# Side-chain swaps in a minibinder for PTS sugar transporter subunit IIA

The target was PTS sugar transporter subunit IIA from Lactobacillaceae.

Target sequence: MIKYVIASHSGFAQGMRATLNFLTNNLKQITAITAYDDSQATDLNIDDLQELFTNLEPDDKIIFMTDINTGSVSQKIVPLILNRKNSFLITGVNIPVALSILLMDEKSVTQESLNTLVTDQEAAPKLVNLNDLLIDDPDDE

Starting binder: SDFTPEELVDVLEKISKYGMSITMLNIMIDHARELIKNTSGDIRRRARRLLRILIRRRRRKQR

Predicted complex (target, then binder):
């Protein structure tokens, strides 16, 4: 079994889940968690996070995806997974990366395969070169 | 595993309507090939059609 968790300071996790649910016909179970720093409205529910691990079998996998690289959300997750096998953390996630992860076979999910997926520059944000789009040749070849 | 064959072909068809990276195309191609191998009838036919579309798109990106 594989569990997918998206965690963020605000509505990023819920928006990501909604988009991924739409793209996958609601056939993937995605946990969306909103966390806050000391100044904000909703607590990260530590009991809910601990329950994710309590029901895991030894071969089960859990993938955490967070909004901000080196942000406080990812820093709170690290101590929970530091000494666990089959637990993975991806920061700065976007829809292309998350969707690819959801479509991977469970057996294919490893640190190495996830690293290959997240380092693929085709999944990174792209700046469109509008000058290339303005070149008009009616006889394009 | 996570999808029934019909659920998987439905999702792959939906996702194929959007832009895709080479990494996503390779994942979807592998799924389509497994569906062709392990199913029959309508699902196999849809998977073959999907595979042709995905391979054509991958060739265009590799130019």
């Amino acid at each position: 079994m594989i569990k997918y968790v998206i965690a963020s300071h605000s509505g990023f996790a819920q928006g990501m889940r909604a988009t991924l649910n739409f793209l996958t016909n609601n056939l993937k179970q995605i946990t969306a968690i909103t966390a806050y720093d000391d100044s904000q409205a909703t607590d990260l529910n530590i009991d809910d996070l601990q329950e994710l691990f309590t029901n895991l079998e030894p071969d089960d996998k859990i993938i955490f995806m967070t909004d901000i690289n080196t942000g406080s959300v990812s820093q709170k997750i690290v101590p929970l997974i530091l000494n666990r096998k089959n637990s993975f953390l991806i920061t700065g996630v976007n829809i292309p990366v998350a969707l690819s992860i959801l479509l991977m076979d469970e057996k294919s999910v490893t640190q190495e395969s996830l690293n290959t997926l997240v380092t693929d520059q085709e999944a990174a944000p792209k700046l469109v070169n509008l000058n290339d789009l303005l070149i008009d040749d009616p006889d394009d070849e | 595993s996570d999808f029934t064959p019909e659920e998987l072909v439905d999702v792959l068809e939906k996702i194929s309507k959007y832009g895709m990276s080479i990494t996503m195309l390779n994942i979807m191609i592998d799924h389509a090939r497994e569906l062709i191998k392990n199913t029959s009838g309508d699902i196999r036919r849809r998977a073959r059609r999907l595979l042709r579309i995905l391979i054509r798109r991958r060739r265009r990106k590799q130019r």

All structures and outcomes here were predicted by computation at the binding interface, and none was measured.

## 1. F3V/Y18P/I27Y

With F3V/Y18P/I27Y, predicted affinity for the target worsened sharply. In the starting binder, F3 lay against target L27, K28 and L103, Y18 against target L23, and I27 against target S100 and L103. The mutant had no reliable placement on the target. Three largely hydrophobic contact points had changed together, so no single swap could be blamed.

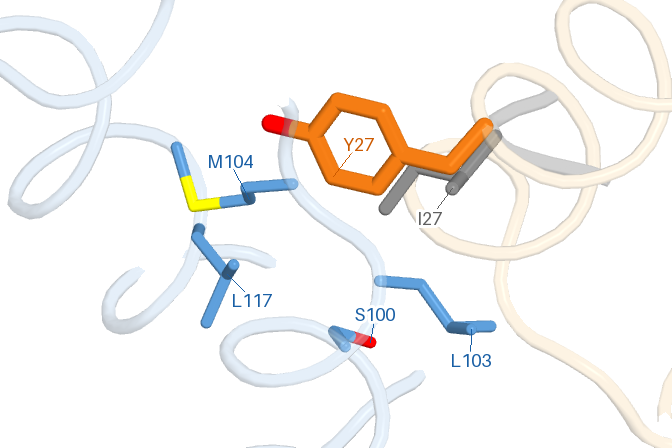
The I27Y swap near target S100, L103, M104 and L117, with the old side chain gray, the new one orange and target residues blue. Each close-up shows one of several predicted models, with close polar atoms joined by dashes; some don't hold up in repeat predictions, and the text doesn't count them.

## 2. V11Y

V11Y sent predicted binding steeply downward. Binder V11, in the first helix, had nestled against target T24 and N25, and with tyrosine there the complex could not be modelled with confidence. The spot probably suits a compact nonpolar side chain and leaves little room for a ring.

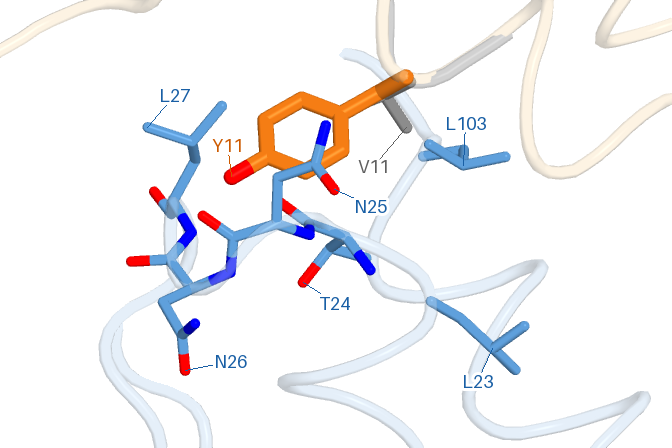
V11Y, laid onto the earlier design's pose, near target L23, T24, N25 and L27.

## 3. V11S/I15V/I27Y

Given V11S/I15V/I27Y, the binder was expected to bind far worse. Its V11 had touched target T24 and N25, its I15 target L99 and L103, and its I27 target S100 and L103. No dependable binding position emerged. Two swaps removed nonpolar surface and the third added bulk, and any of these might have spoiled the fit.

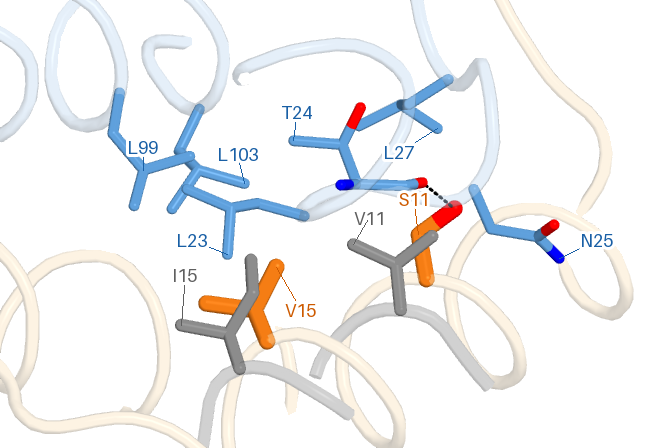
V11S and I15V near target T24, N25, L99 and L103.

## 4. D10N

Relative to the running best, still the starting design, D10N weakened the predicted association. Binder residue 10, in the first helix, only grazed target N25 both before and after. The swap removed a negative charge, but the contacts offered no explanation for the loss.

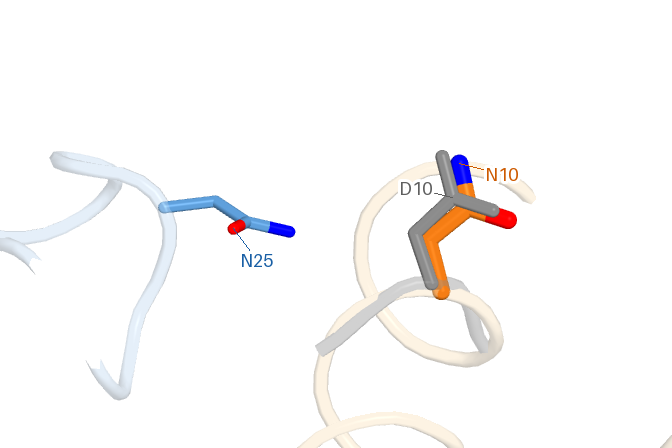
D10N beside target N25.

## 5. D10H/V11Y/I27V

For D10H/V11Y/I27V, computed affinity fell heavily. The swaps altered the binder's faint touch on target N25, its packing against target T24 and N25, and its cover over target S100 and L103, respectively. The mutant could not be placed reliably. V11Y had done as much alone, so little could be learned about the other two.

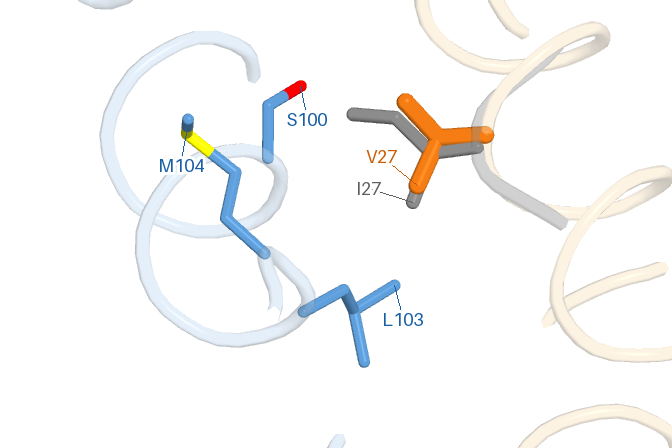
I27V, laid onto the earlier design's pose, near target S100, L103 and M104.

## 6. K14V

K14V moved predicted binding far downward. Binder K14, in the first helix, had lain along target F22 and L23 while hydrogen bonding to the F22 backbone and to N25. The mutant gave no trustworthy complex. Lysine offers a long nonpolar stem with a polar tip, and valine probably failed to replace either its reach or its hydrogen bonds.

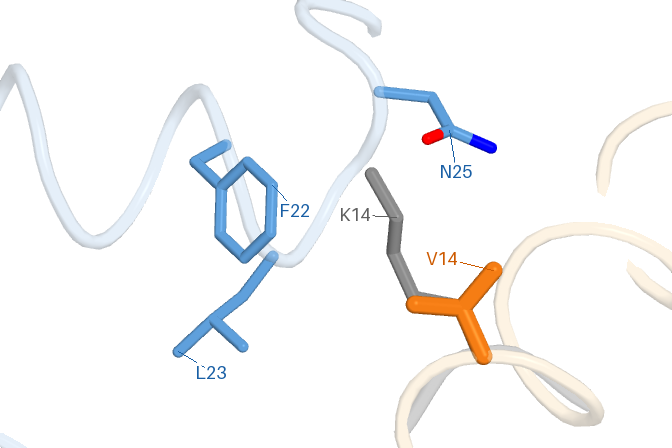
K14V, laid onto the earlier design's pose, near target F22, L23 and N25.

## 7. I15V

With I15V alone, the binder was expected to hold the target much less well. Binder I15, also in the first helix, had pressed against target L99 and L103. Valine is just one carbon smaller, yet the binding position became uncertain, suggesting that these leucines need a closely matched partner. This swap may have sufficed to cause the loss in mutant 3.

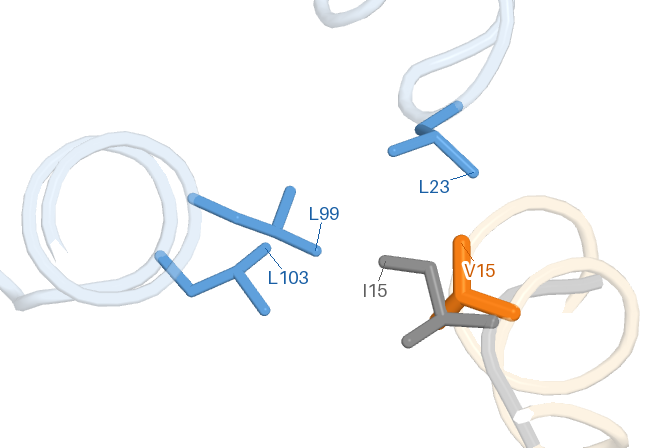
I15V, laid onto the earlier design's pose, near target L23, L99 and L103.

## 8. V11T/M24T/I27H

Against the running best, V11T/M24T/I27H greatly weakened the modelled association. Binder V11 had met target T24 and N25, while M24 and I27, in the second helix, together covered target L99, S100 and L103. No convincing complex formed in the prediction. All three swaps put polar groups at nonpolar contact points, a plausible shared cause.

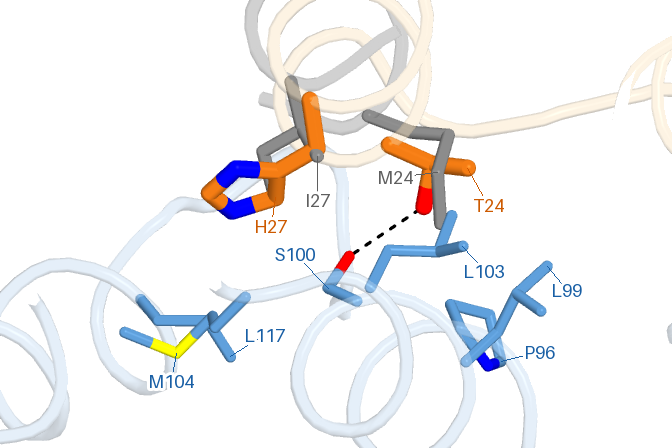
M24T and I27H near target L99, S100, L103 and M104.

## 9. E7A

E7A lowered predicted affinity. Binder E7, in the first helix, had rested on target L27, whereas alanine made no lasting contact. The salt bridge from binder D2 to target K28 also disappeared. Glutamate's carbon stem can pack against a leucine, and that contact may have helped hold the binder's N-terminal end in place.

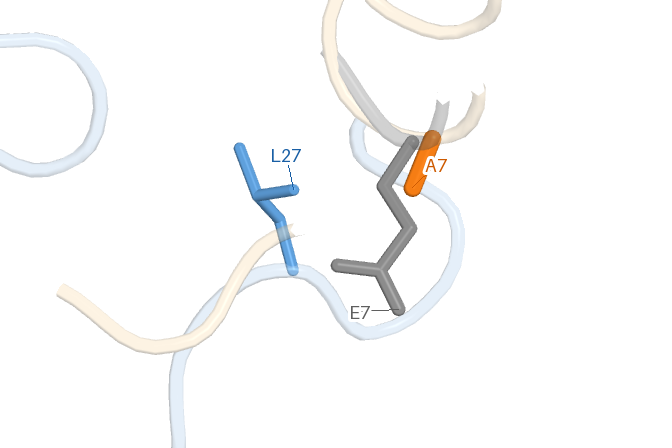
E7A beside target L27.

## 10. E7L/S21K/I27A

With E7L/S21K/I27A, predicted binding dropped a long way. Binder E7 had touched target L27, the loop residue S21 target E122, and I27 target S100 and L103. Lysine near a glutamate looks attractive on paper, but the mutant found no reliable position. Crowding in the loop or lost packing at binder position 27 could have contributed.

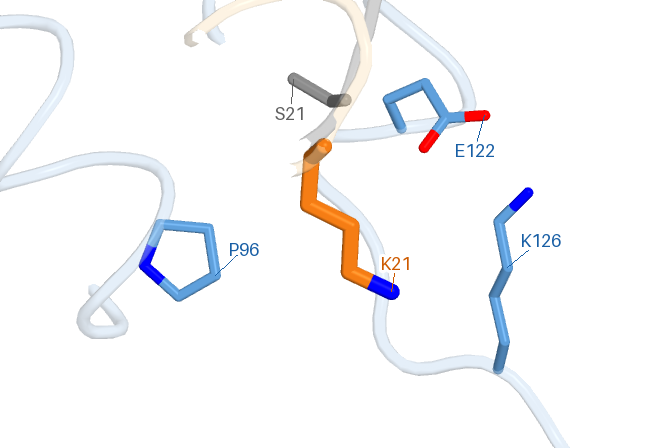
S21K near target P96, E122 and K126.

## 11. K17Q/T23S/M24L

Given K17Q/T23S/M24L, the binder was expected to bind better, and this mutant became the running best. Binder residue 17 had no persistent target contact in either form. In the second helix, T23 had touched target L117 and D120 and hydrogen bonded to D120. S23 let go of L117, kept the D120 contacts and added a backbone hydrogen bond to that residue.

Binder L24 kept methionine's packing on target L99 and S100 but no longer reached L103. The extra hydrogen bond, or leucine's lower flexibility, may have helped, but the three swaps were never separated.

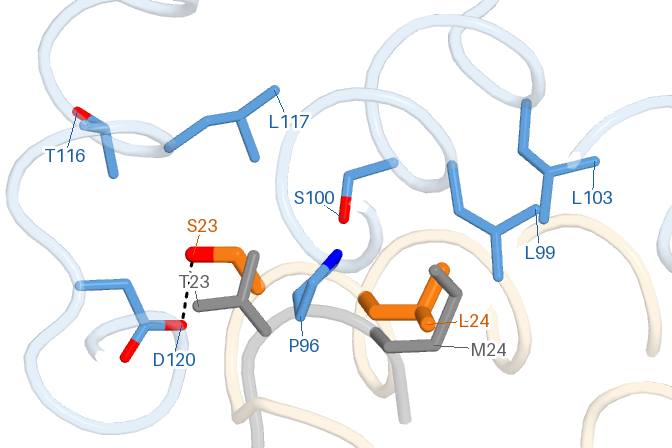
M24L and T23S near target L99, S100, L103, L117 and D120.

## 12. D10N

Relative to the new running best, D10N left the predicted association about the same and was not kept. Both side chains again only brushed target N25. The same swap had hurt the starting design, so its effect seemed to depend on the background, for reasons the contacts did not reveal.

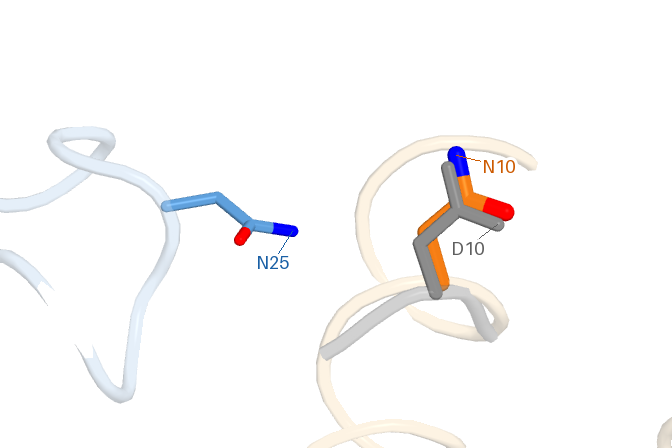
D10N next to target N25.

## 13. F3I/I27F/H31N

For F3I/I27F/H31N, modelled affinity worsened greatly. All three original binder residues had converged on target L103: F3 and I27 by packing, and H31, in the second helix, by a hydrogen bond to its backbone. The mutant could not be positioned with confidence. Remaking so much of that leucine's surroundings at once was probably too disruptive.

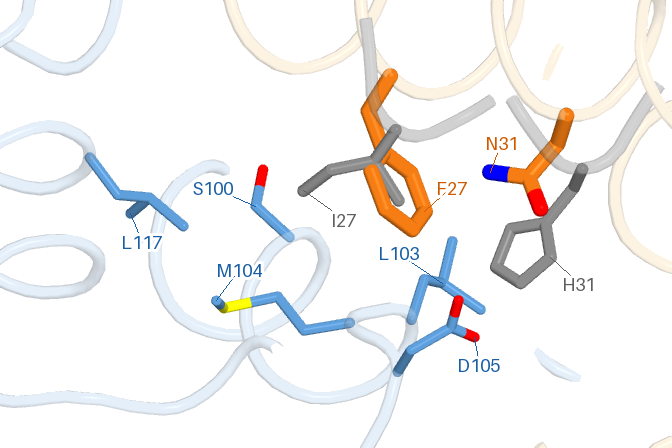
I27F and H31N near target S100, L103, M104 and D105.

## 14. F3L/Y18L/S21R

F3L/Y18L/S21R took predicted binding sharply downward. In the running best, F3 met target L27, K28 and L103, and Y18 met target L23. Binder S21 hydrogen bonded to target D120 and touched E122 and A123. No credible placement remained. Losing two aromatic rings or forcing a long arginine into the loop could each have been responsible.

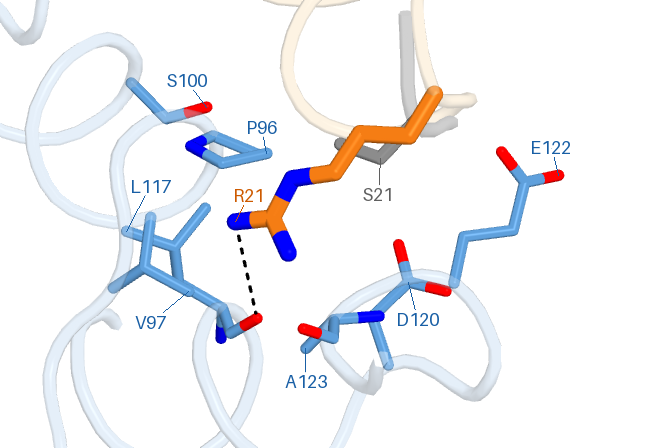
S21R near target P96, D120, E122 and A123.

## 15. K61Q

Given K61Q, the binder was expected to bind much as before, and the swap was set aside. In the running best, K61 in the third helix formed a salt bridge with target E122, which glutamine scarcely reached. The ion pair apparently contributed little, as is common when water competes for the charges.

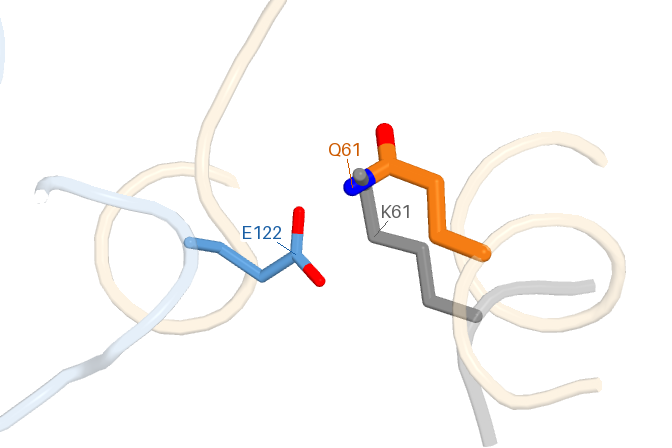
K61Q beside target E122.

## 16. S21P

Relative to the running best, S21P strengthened the predicted association and was carried forward. Proline gave up serine's hydrogen bond to target D120, kept the contacts with E122 and A123, and added packing on target P96. The neighbouring binder residue I22 also came to rest against E122. The compact ring probably filled this spot better while stiffening the loop before the second helix.

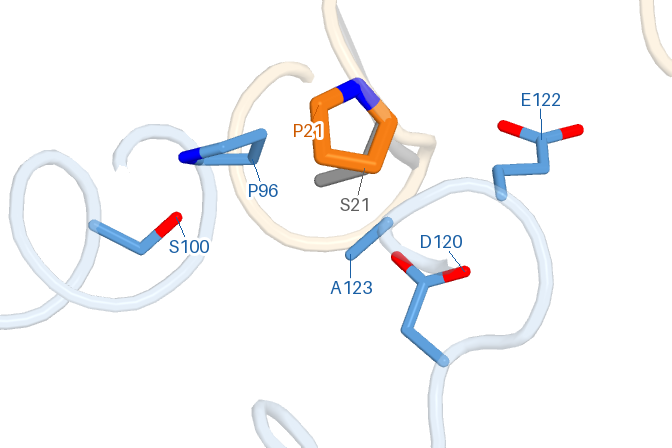
S21P near target P96, D120, E122 and A123.

## 17. I15W

I15W cut predicted affinity severely. Tryptophan still touched target L99 and L103 and added a hydrogen bond to the backbone of target L23. Elsewhere, binder M20 gained contact with target L99, while binder V11 lost its packing on target N25. The contacts alone did not explain so large a loss, though the ring may have displaced the first helix. With valine also disfavored, binder position 15 appeared sensitive to size in both directions.

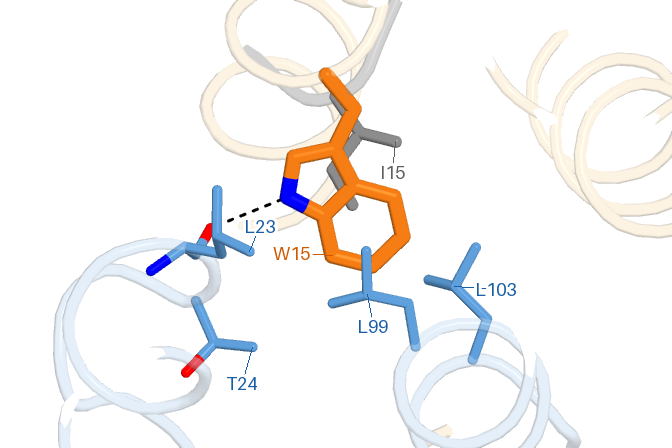
I15W near target L23, T24, L99 and L103.

## 18. M20L

M20L moved predicted binding in neither direction to any clear degree and was not adopted. Both residues at this binder loop position made only glancing contact with target E122, so exchanging one hydrophobic side chain for another probably had little to act on.

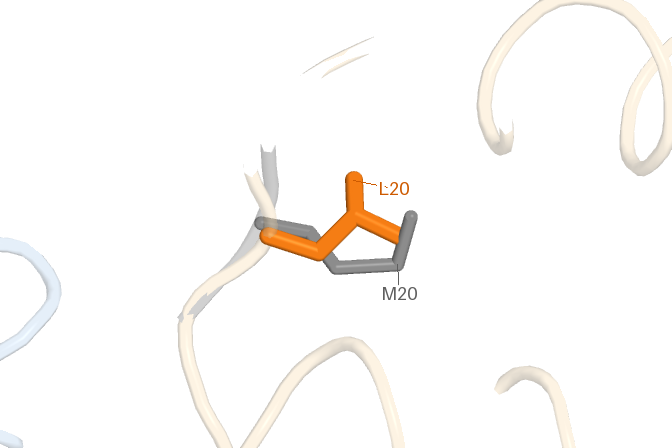
M20L, with no target residue close enough to be drawn.

## 19. N38D

With N38D, the binder was expected to bind about equally well, and the running best stood. Binder position 38, in the second helix, made no sustained target contact as either residue. The added negative charge presumably lay too far from the interface to matter.

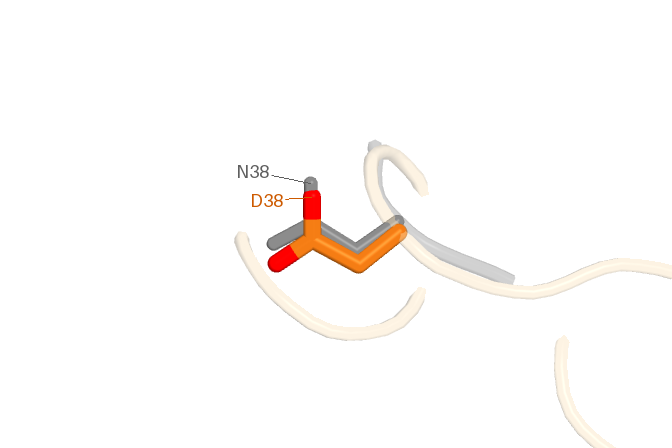
N38D, with no target residue near enough to be shown.

## What the predictions favor for this target

The best design overall was mutant 16, carrying K17Q/S21P/T23S/M24L. It was predicted to bind far better than the starting design, with a confidently modelled interface.

Final binder: SDFTPEELVDVLEKISQYGMPISLLNIMIDHARELIKNTSGDIRRRARRLLRILIRRRRRKQR

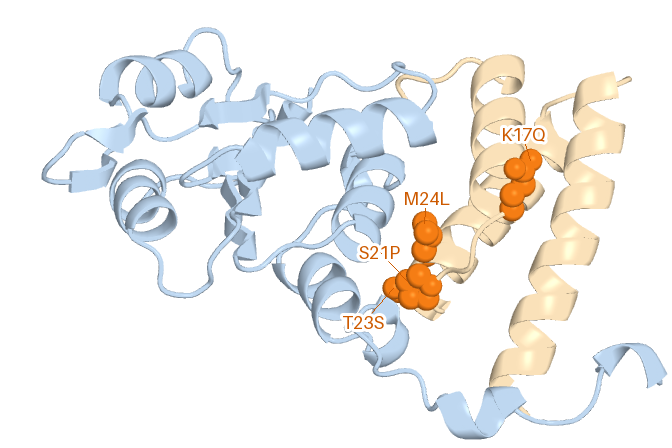
The whole final complex, with the target pale blue, the binder pale orange and side chains that differ from the start as orange spheres.

The predictions favored closely fitted nonpolar side chains over the target's helical surface: binder V11 against target T24 and N25, I15 against target L99 and L103, and L24 and I27 across target L99, S100 and L103. Binder F3 covered target L27, K28 and L103, and Y18 covered target L23. The evidence was firmest for binder positions 11 and 15, since 3, 18, 24 and 27 were changed only in combinations.

Long side chains were favored at binder K14, which hydrogen bonded to the target F22 backbone and N25, and at E7, which lay on target L27. Near target P96 and D120 to A123, the predictions preferred proline at binder position 21. The final design also had hydrogen bonds from binder S23 and the I22 backbone to this region, and from binder H31 to the target L103 backbone.

The predictions argued against a bulky ring at binder position 11 or 15, and against shortening 7, 14 or 15. Long positive side chains at 21 and all replacements of I27 appeared only in much poorer combined mutants, so they remained suspect without individual proof. The swaps tried at binder positions 10, 20, 38 and 61 brought no predicted gain.